Mutations in an antibody Fv designed against Listeria Lin1289

The site studied on the Listeria protein Lin1289 posed a problem of mixed chemistry. Its strands and loops place acidic, basic and hydrophobic side chains close together, so a binder has to cover greasy surface without burying charges that lack a partner. Every structure and effect on binding described here was computed, not measured.

Target, possibly a single domain of the protein: MINSNYRERAAEDLRMRIKKVTINGEELPFTSTRNGNKVTVITERSPKITQIQSLKILDENNVLILEKSSQTDVRENVTLDFKIEIEVK

Starting Fv: VH: QVQLVESGGGVVQPGRSLRLSCAASGFTPNVPRMHWVRQAPGKGLEWVAVIYVFNGDTSYIESVKGRFTISRDNSKNTLYLQMNSLRVEDTAVYYCALVRMDGGYQFLNWGQGTLVTVSS VL: DVVMTQSPLSLAVTLGQPASISCRSTQSLVSDNGFTYLNWFQQRPGQSPRRLIYKASNRDSGVPDRFSGSESGTDFTLKISRVEAEDVGLYYCMQDLYYPFTFGQGTKVEIK

The two are predicted to dock like this:
């Protein structure tokens, strides 16, 4: 089993490598934080998105870190932050 | 630090137009969105409009839709509010505010405000 | 539109004593991401507004720890543990979950 201190270091390395987040193919501003072996990515708001169809997180070399396909509807008049948690196990 | 200076306020008759400007100075990295907020004399705060810098999306309060336009000059780091068909109820101090991102945090900065008076 | 209702609208407090301002929303301010989109602003006499609290309970940078925010359902509270002379002014809650963003009426805090 990977030691917890090393999982934490790997999670911090992952957090620092995240450079792009896209929703439905559109790049959004984001922030990322780490707690232990978990990285949380939160995007900036976009009032025009009414359905989440595609989410991608990419590294500094445009290599895919995470991709999620969905059909999640979002109410038109709602401020929308997307929250993504990534756990290093 | 970031400083915001509004200008363009004044006294005008109903039905006329004004353009407000908000110049941002100092170090201003990663500004995802900017806002206008107003305060009628002796009254509370009222949010007016937002522009999202990264894609140009905007949103407005209903009472100003079709009359006010928020915009930004990418080259001058300046926010504008074009106010057409002004009404007496638009009389207020207009503040600009910006959100900036630094080190995983969001910071909110305000200008000092500019007074718009609409009267016959 | 989401209506934000503050009480009291005016509050006179003895220097060094606690103060509490309430704010109620006509609907939930909790989004699907689990955050609560409620802010508290301070406006000192003759000055521009300043954000104190965001996401219901997080102090903004440079805000003294005597300020705290809490929530219970659609009810929100700003507390000042020990009122200082510089805390005089207007206080506003604001929601930024639904467009248009809306403020409460404001609460005037003064020293008696």
């Amino acid at each position: 089993m990977i030691n917890s201190n090393y999982r934490e270091r790997a999670a911090e390395d992952l957090r620092m490598r995240i450079k792009k987040v896209t929703i439905n193919g559109e790049e959004l501003p984001f922030t990322s934080t780490r707690n232990g072996n978990k990285v949380t990515v939160i995007t900036e708001r976009s009032p025009k998105i009414t359905q989440i169809q595609s989410l991608k997180i990419l590294d500094e070399n445009n290599v895919l870190i995470l991709e999620k396909s969905s059909q999640t509807d979002v109410r038109e008049n709602v401020t929308l932050d997307f929250k993504i948690e990534i756990e290093v196990k | 630090q970031v400083q915001l200076v509004e200008s363009g306020g004044g006294v005008v008759q109903p039905g006329r137009s004004l353009r407000l400007s908000c110049a941002a100075s100092g170090f201003t990295p990663n500004v995802p969105r900017m806002h206008w907020v107003r305060q009628a004399p002796g009254k509370g705060l009222e949010w007016v409009a937002v522009i999202y810098v990264f894609n140009g999306d905007t949103s407005y309060i209903e009472s100003v839709k079709g009359r006010f336009t928020i915009s930004r000059d990418n080259s001058k780091n300046t926010l504008y509010l074009q106010m057409n068909s002004l009404r007496v109820e638009d009389t207020a101090v207009y503040y600009c505010a910006l959100v900036r991102m630094d080190g995983g945090y969001q910071f909110l900065n305000w200008g000092q405000g500019t007074l718009v008076t609409v009267s016959s | 539109d989401v209506v934000m209702t503050q009480s009291p609208l005016s509050l006179a407090v003895t220097l060094g004593q606690p103060a509490s301002i309430s704010c109620r929303s006509t609907q939930s301010l909790v989004s699907d991401n689990g955050f609560t989109y409620l802010n508290w602003f301070q406006q000192r006499p003759g000055q521009s507004p300043r954000r104190l609290i965001y996401k219901a309970s997080n102090r903004d940078s440079g805000v003294p720890d005597r300020f705290s925010g809490s929530e219970s359902g659609t009810d929100f509270t700003l507390k000042i543990s020990r009122v200082e002379a510089e805390d005089v002014g207007l206080y506003y809650c604001m929601q930024d979950l639904y467009y248009p963003f809306t403020f409460g009426q404001g609460t005037k805090v003064e020293i008696k």

Numbering is sequential along each chain. Binder residues are marked VH or VL, and unmarked residues belong to the target. Each mutant was built on, and compared with, the best design so far, initially the starting Fv.

Mutant 1 combined VH D57->E, where the aspartate lay against target K48, with VL N33->H, where the asparagine hydrogen-bonded to the D81 backbone and touched K83. Predicted binding was essentially unchanged, and neither mutation was kept. The longer glutamate added a hydrogen bond to S46, while the histidine exchanged the old contacts for packing on F82, so gains and losses may have cancelled.

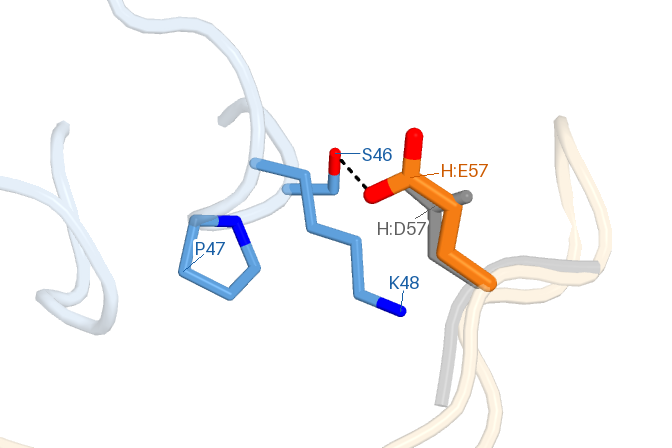
VH D57->E near target S46, P47 and K48, with the old side chain gray, the new one orange and target residues blue. Dashes in these pictures mark polar contacts in a single prediction; the description keeps to bonds found in a majority of the models.

Mutant 2 carried VH N55->F, VL N33->E and VL F101->L. The original residues, respectively, hydrogen-bonded to E26, bonded to the D81 backbone beside K83, and grazed T79. It came out level in the prediction and was set aside. The new phenylalanine covered E26, L28 and E44 through P47, but the pose shifted and the glutamate lost the D81 bond, perhaps offsetting that packing.

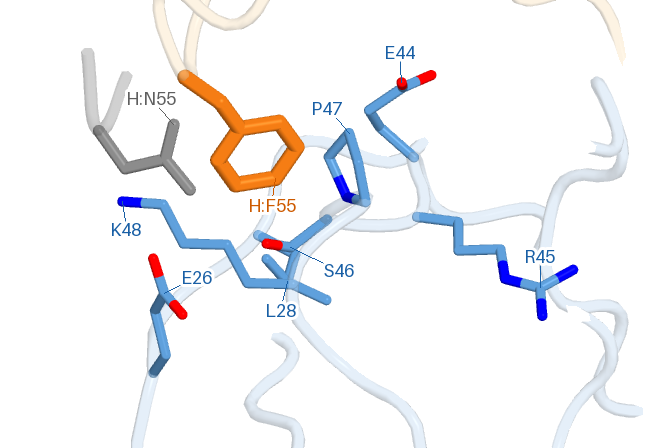
VH N55->F among target E26, L28 and E44 through K48.

Mutant 3 joined VL N33->D, at the same D81 contact, to VL L97->K and VL Y99->R. The leucine had packed on V78 and the tyrosine on P47 and N77, with backbone bonds to T79 and N77 respectively. Computed binding hardly moved, and the starting Fv remained. Lysine and arginine preserved the packing and backbone pairing, probably helped by their long aliphatic stems. The aspartate settled against L80.

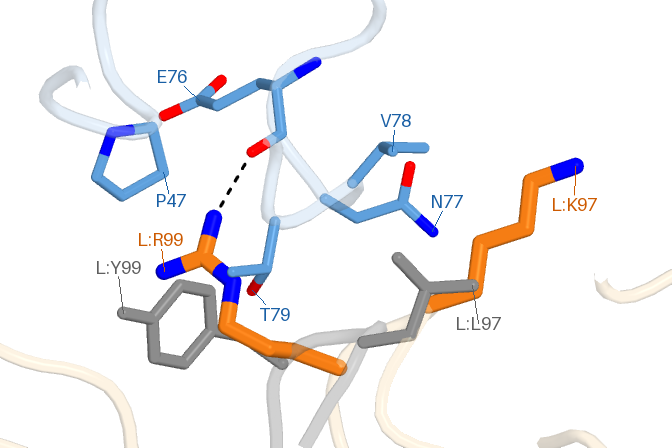
VL Y99->R and VL L97->K beside target P47 and E76 through T79.

Mutant 4 introduced VH Y52->W, VL D32->F and VL Y99->F. The VH tyrosine had rested on R45 and P47, the aspartate had no steady contact, and the VL tyrosine met P47 and N77. Predicted binding was stronger, making this the best design so far. The tryptophan packed on P47, VL F32 reached a largely hydrophobic patch of T72, V74, L80 and F82, and VL F99 stayed paired with N77. Better burial of nonpolar surface was a plausible cause.

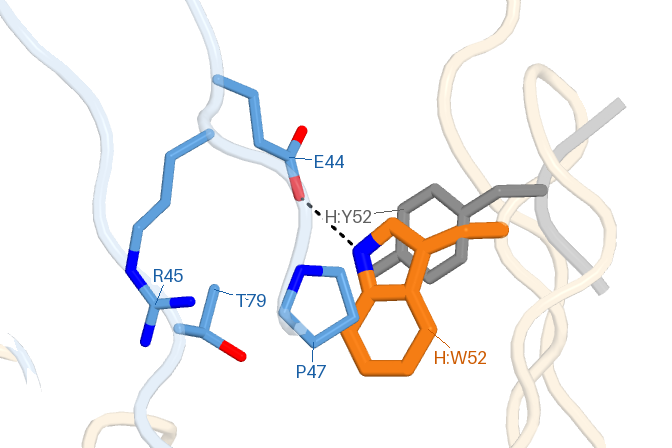
VH Y52->W near target E44, R45, P47 and T79.

Mutant 5 paired VH W52->M, at the ring on P47, with VL D96->H, where the aspartate only brushed T79. It came out far behind in the prediction, with no reliable binding geometry. Methionine may have been a poor substitute for a flat ring against proline, although the histidine could also have been responsible.

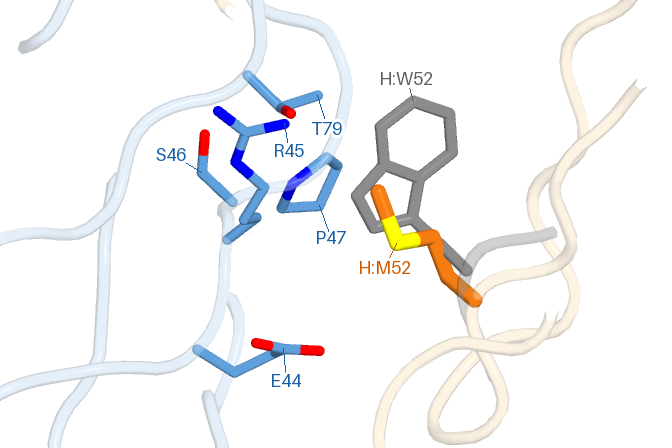
VH W52->M near target E44 through P47 and T79.

Mutant 6 comprised VH R33->K, VH G104->S and VL Y37->P. The arginine had formed a salt bridge with E44, the glycine backbone a hydrogen bond with T31, and the tyrosine hydrogen bonds with D81. Computed binding fell steeply, and the Fv could not be placed with confidence. Proline cannot supply the tyrosine's hydroxyl, but any of these changes might have disrupted a polar anchor.

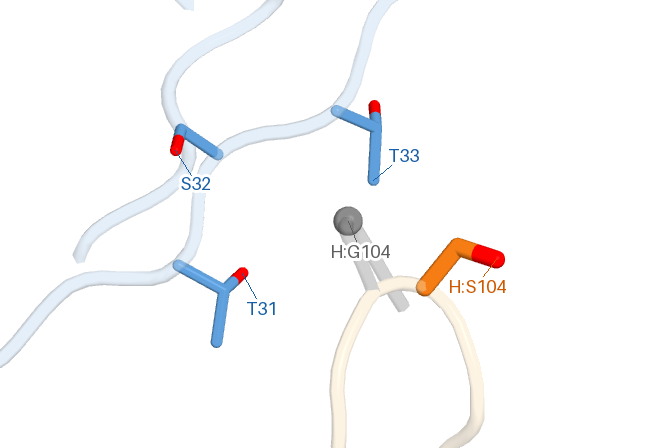
VH G104->S beside target T31, S32 and T33.

Mutant 7 used VH R33->L and VH G104->S, again altering the partners of E44 and T31. This pair was predicted to destabilize the complex severely and gave no dependable pose, even with VL Y37 intact. Leucine cannot form a salt bridge, and serine may have disfavored a loop shape accessible to glycine.

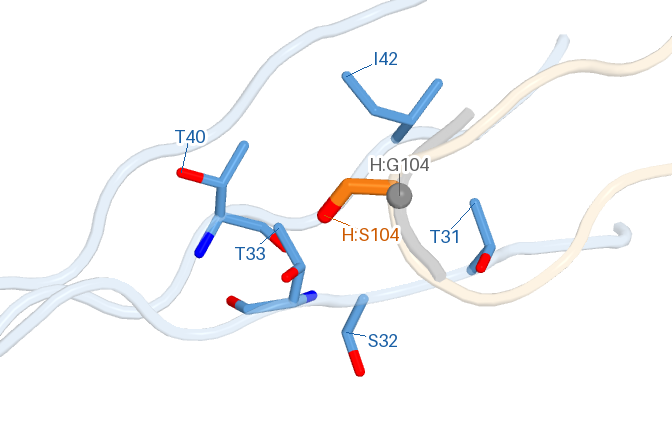
VH G104->S, overlaid on the earlier design's pose, with target T31 through T33, T40 and I42.

Mutant 8 made the reversions VL F32->D and VL F99->Y, at the rings touching the V74 patch and N77. Predicted binding was about the same, and the phenylalanines were retained. The aspartate left the patch uncovered, while the tyrosine regained P47. Since only VH W52 now distinguished this mutant from the start, the tryptophan probably supplied much of mutant 4's gain.

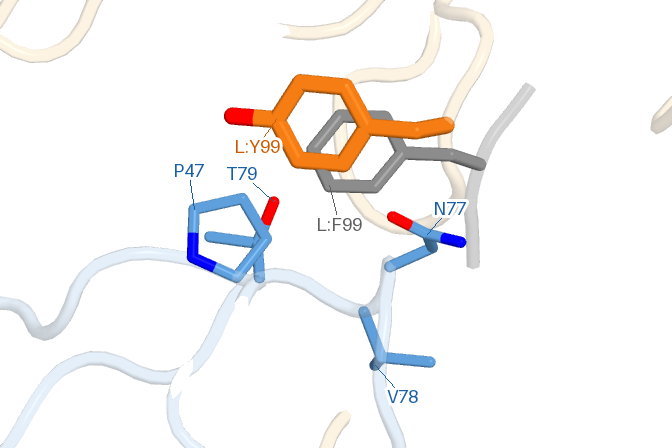
VL F99->Y beside target P47, N77, V78 and T79.

Mutant 9 contained VH N55->D, VH D102->N and VL F32->G. The asparagine had hydrogen-bonded to S46, the aspartate skimmed T31, and the phenylalanine covered the V74 patch. Computed binding went down. VH D55 kept the S46 bond but lay near the like-charged E26, and glycine vacated the patch. Because mutant 8 had tolerated losing that ring, repulsion was a reasonable, though unproven, explanation.

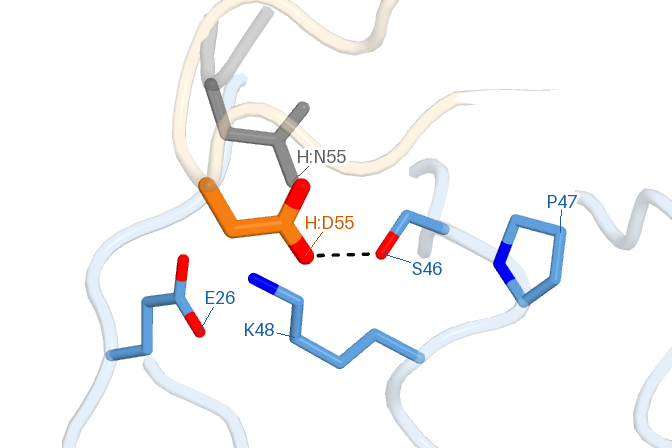
VH N55->D near target E26, S46, P47 and K48.

Mutant 10 brought together VH N30->K, VH R33->L and VH D57->L, at residues that had bonded to the F30 backbone and formed salt bridges with E44 and K48, respectively. Predicted binding was far weaker, and no credible pose emerged. The leucines removed charge partners from both target side chains, a likely cost.

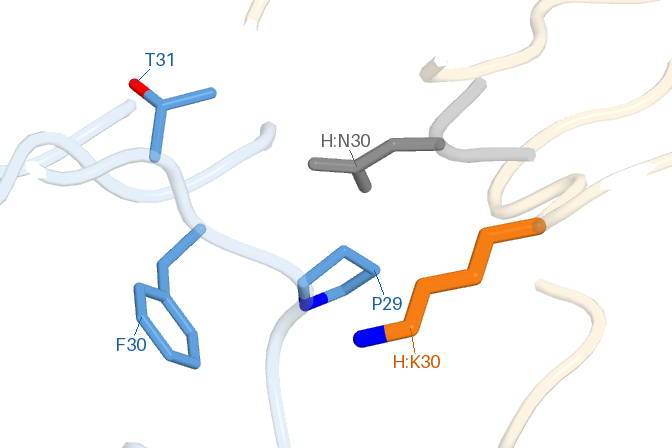
VH N30->K beside target P29, F30 and T31.

Mutant 11 combined VH R33->H, at the E44 salt bridge, with VL Y98->D, where the ring packed on V78. The mutations were predicted to weaken binding greatly, leaving the pose uncertain. Histidine is shorter than arginine and mostly neutral, and aspartate is ill suited to covering valine, so both may have contributed.

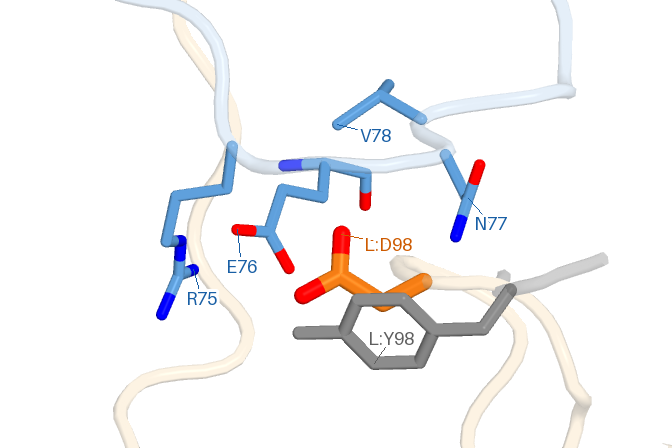
VL Y98->D near target R75 through V78.

Mutant 12 applied VH N55->D, at the S46 hydrogen bond, and VL F99->P, where the residue packed on N77 and paired with its backbone. It came out behind in the prediction. The aspartate kept S46, but the proline scarcely reached N77, and VL L97 lost its backbone bond to T79. Proline lacks an amide hydrogen and restricts the chain, which probably disturbed this pairing.

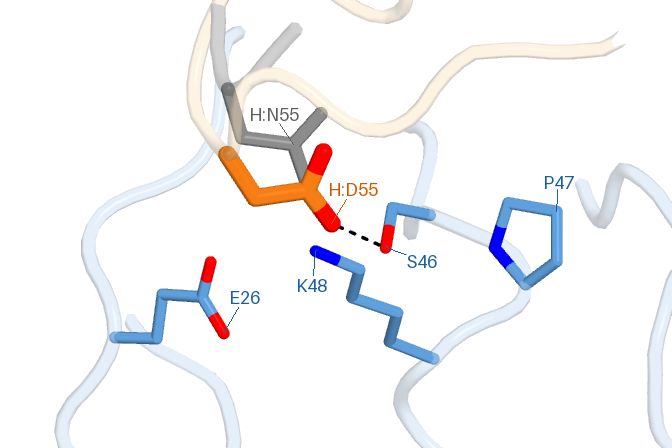
VH N55->D with target E26 and S46 through K48.

Mutant 13 coupled VH G104->S, at the backbone bond to T31, with VL D96->H, at the marginal T79 contact. Computed binding dropped sharply, without a trustworthy pose. At least one of these mutations was thus poorly tolerated even with VH R33 and VH W52 present, though the contacts did not reveal which.

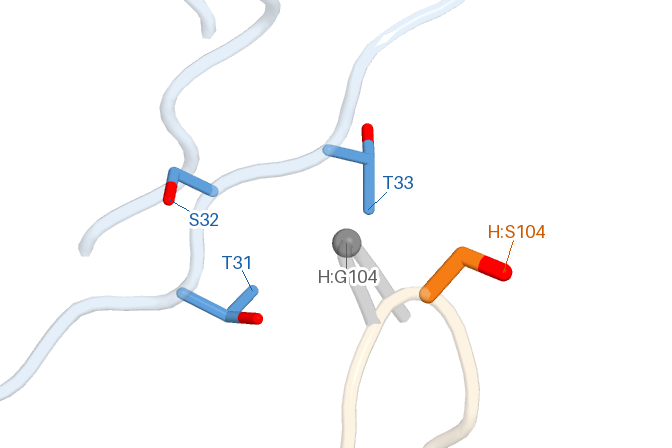
VH G104->S next to target T31 through T33.

Mutant 14 carried VH T28->I and VH F107->Y, at positions with no steady target contact. The pair was predicted to stabilize the complex, and this became the best design so far. Neither new side chain engaged the target, but VH W52 gained a hydrogen bond to the R45 backbone, and other contacts with S46 and K48 lapsed. Any benefit was presumably indirect, through loop positioning.

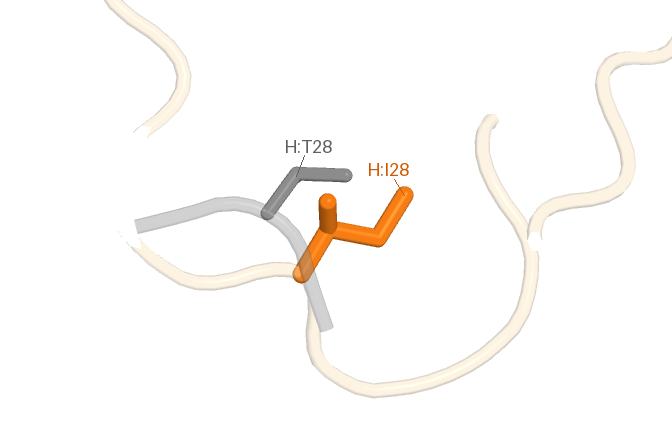
VH T28->I, with no target residue close enough to be drawn.

Mutant 15 introduced VH P32->A, where the proline packed on P29 and E44, and VL Q27->Y, where the glutamine grazed R75. Computed binding went up, and both were carried forward. The alanine backbone hydrogen-bonded to E44, and VH V31 settled on P29 and F30 as VH M101 withdrew from them. The tyrosine made no steady contact. Freeing the amide that proline blocks was a plausible, but not isolated, source of the gain.

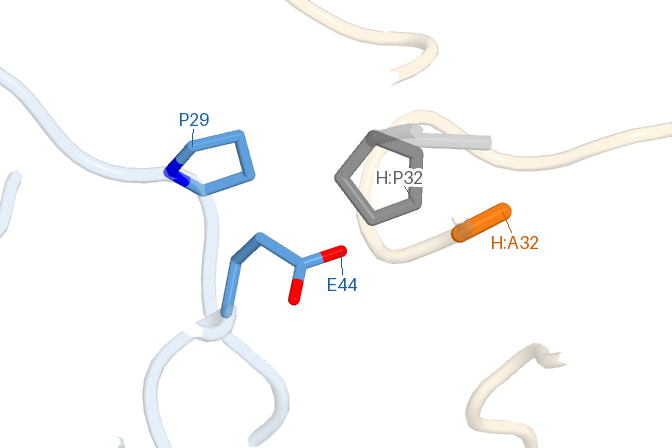
VH P32->A beside target P29 and E44.

Mutant 16 paired VH N30->Q, at a contact with P29, and VL L97->N, where the leucine packed on V78 and paired with the T79 backbone. Predicted binding was much weaker. The glutamine still met P29 and the backbone pairing survived, but the V78 packing disappeared. A short polar side chain may have lacked the nonpolar length that leucine and lysine offered, although the size of the drop was not clearly explained.

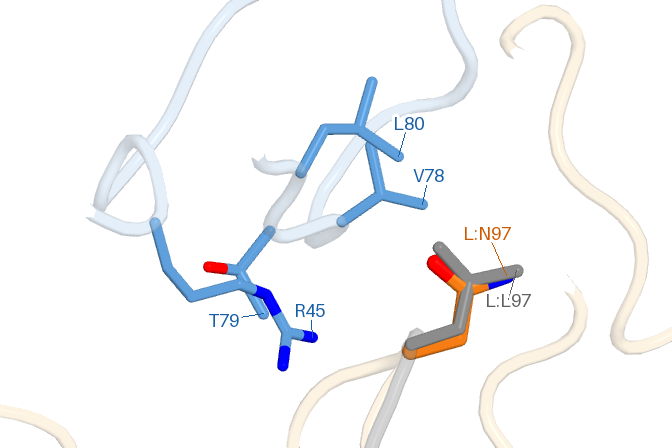
VL L97->N near target R45, V78, T79 and L80.

Mutant 17 combined VH F54->K, where the ring lay on L28, P29, E44 and P47, with VH G103->S, where the glycine brushed T33. It fell behind in the prediction. The lysine formed a salt bridge with E27 and the serine backbone bonded to T31, but of the ring's contacts only P29 remained, and VH V31 left P29 and F30. The polar gains apparently did not repay the lost packing.

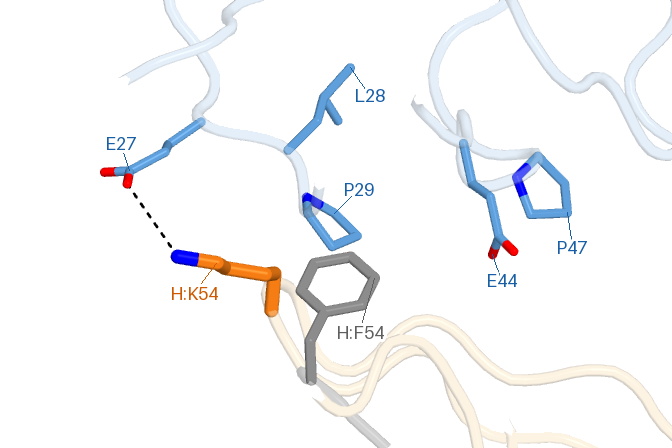
VH F54->K among target E27, L28, P29, E44 and P47.

Mutant 18 made VH F54->G, at the same ring, and VL F99->V, where the phenylalanine packed on N77 and T79 and paired with the N77 backbone. Together they were predicted to destabilize the complex greatly, and no pose was well defined. Removing aromatic surface at both sites was a likely cause.

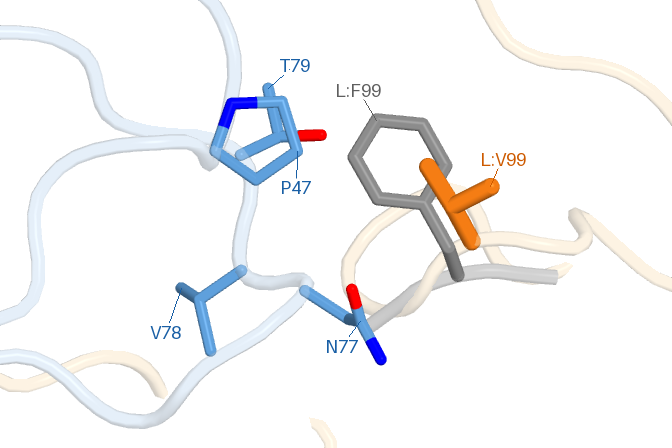
VL F99->V beside target P47 and N77 through T79.

The best design overall was mutant 15, whose predicted binding was far stronger than that of the starting Fv, with a confidently modelled interface. It carried VH T28->I, VH P32->A, VH Y52->W and VH F107->Y, together with VL Q27->Y, VL D32->F and VL Y99->F.

Final Fv: VH: QVQLVESGGGVVQPGRSLRLSCAASGFIPNVARMHWVRQAPGKGLEWVAVIWVFNGDTSYIESVKGRFTISRDNSKNTLYLQMNSLRVEDTAVYYCALVRMDGGYQYLNWGQGTLVTVSS VL: DVVMTQSPLSLAVTLGQPASISCRSTYSLVSFNGFTYLNWFQQRPGQSPRRLIYKASNRDSGVPDRFSGSESGTDFTLKISRVEAEDVGLYYCMQDLYFPFTFGQGTKVEIK

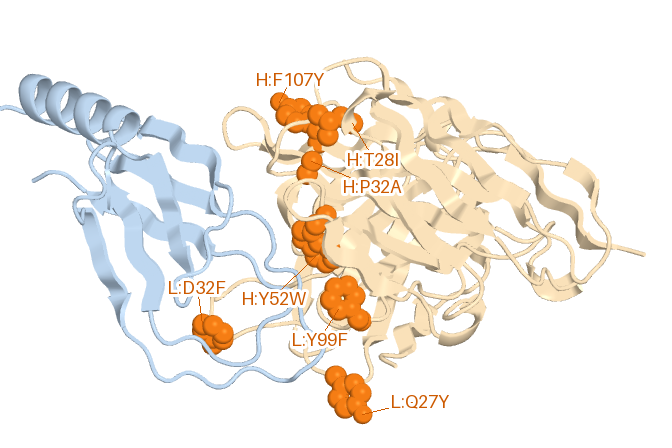
The final complex, with the target pale blue, the binder pale orange and side chains that differ from the start as orange spheres.

The predictions favored aromatic cover around target L28, P29 and P47, with tryptophan at VH 52 and phenylalanine at VH 54. For E44, they favored arginine at VH 33 and alanine, with its free backbone amide, at VH 32. Along N77 through T79, they favored intact backbone pairing, nonpolar length at VL 97 and a ring at VL 98, while VL 99 accepted phenylalanine, tyrosine or arginine. In the final model, VL Y37 and VL K55 satisfied D81, and VL D96 formed a salt bridge with R45. VL F32 covered the V74 patch but appeared dispensable.

Because mutations always came in groups, the cautions remain inferences. The predictions argued against replacing VH R33, VH G104 or VL D96, putting aspartate at VH 55 near E26, placing proline in the VL segments that meet N77 and D81, and trading nonpolar packing on P29, P47 or V78 for polar contacts.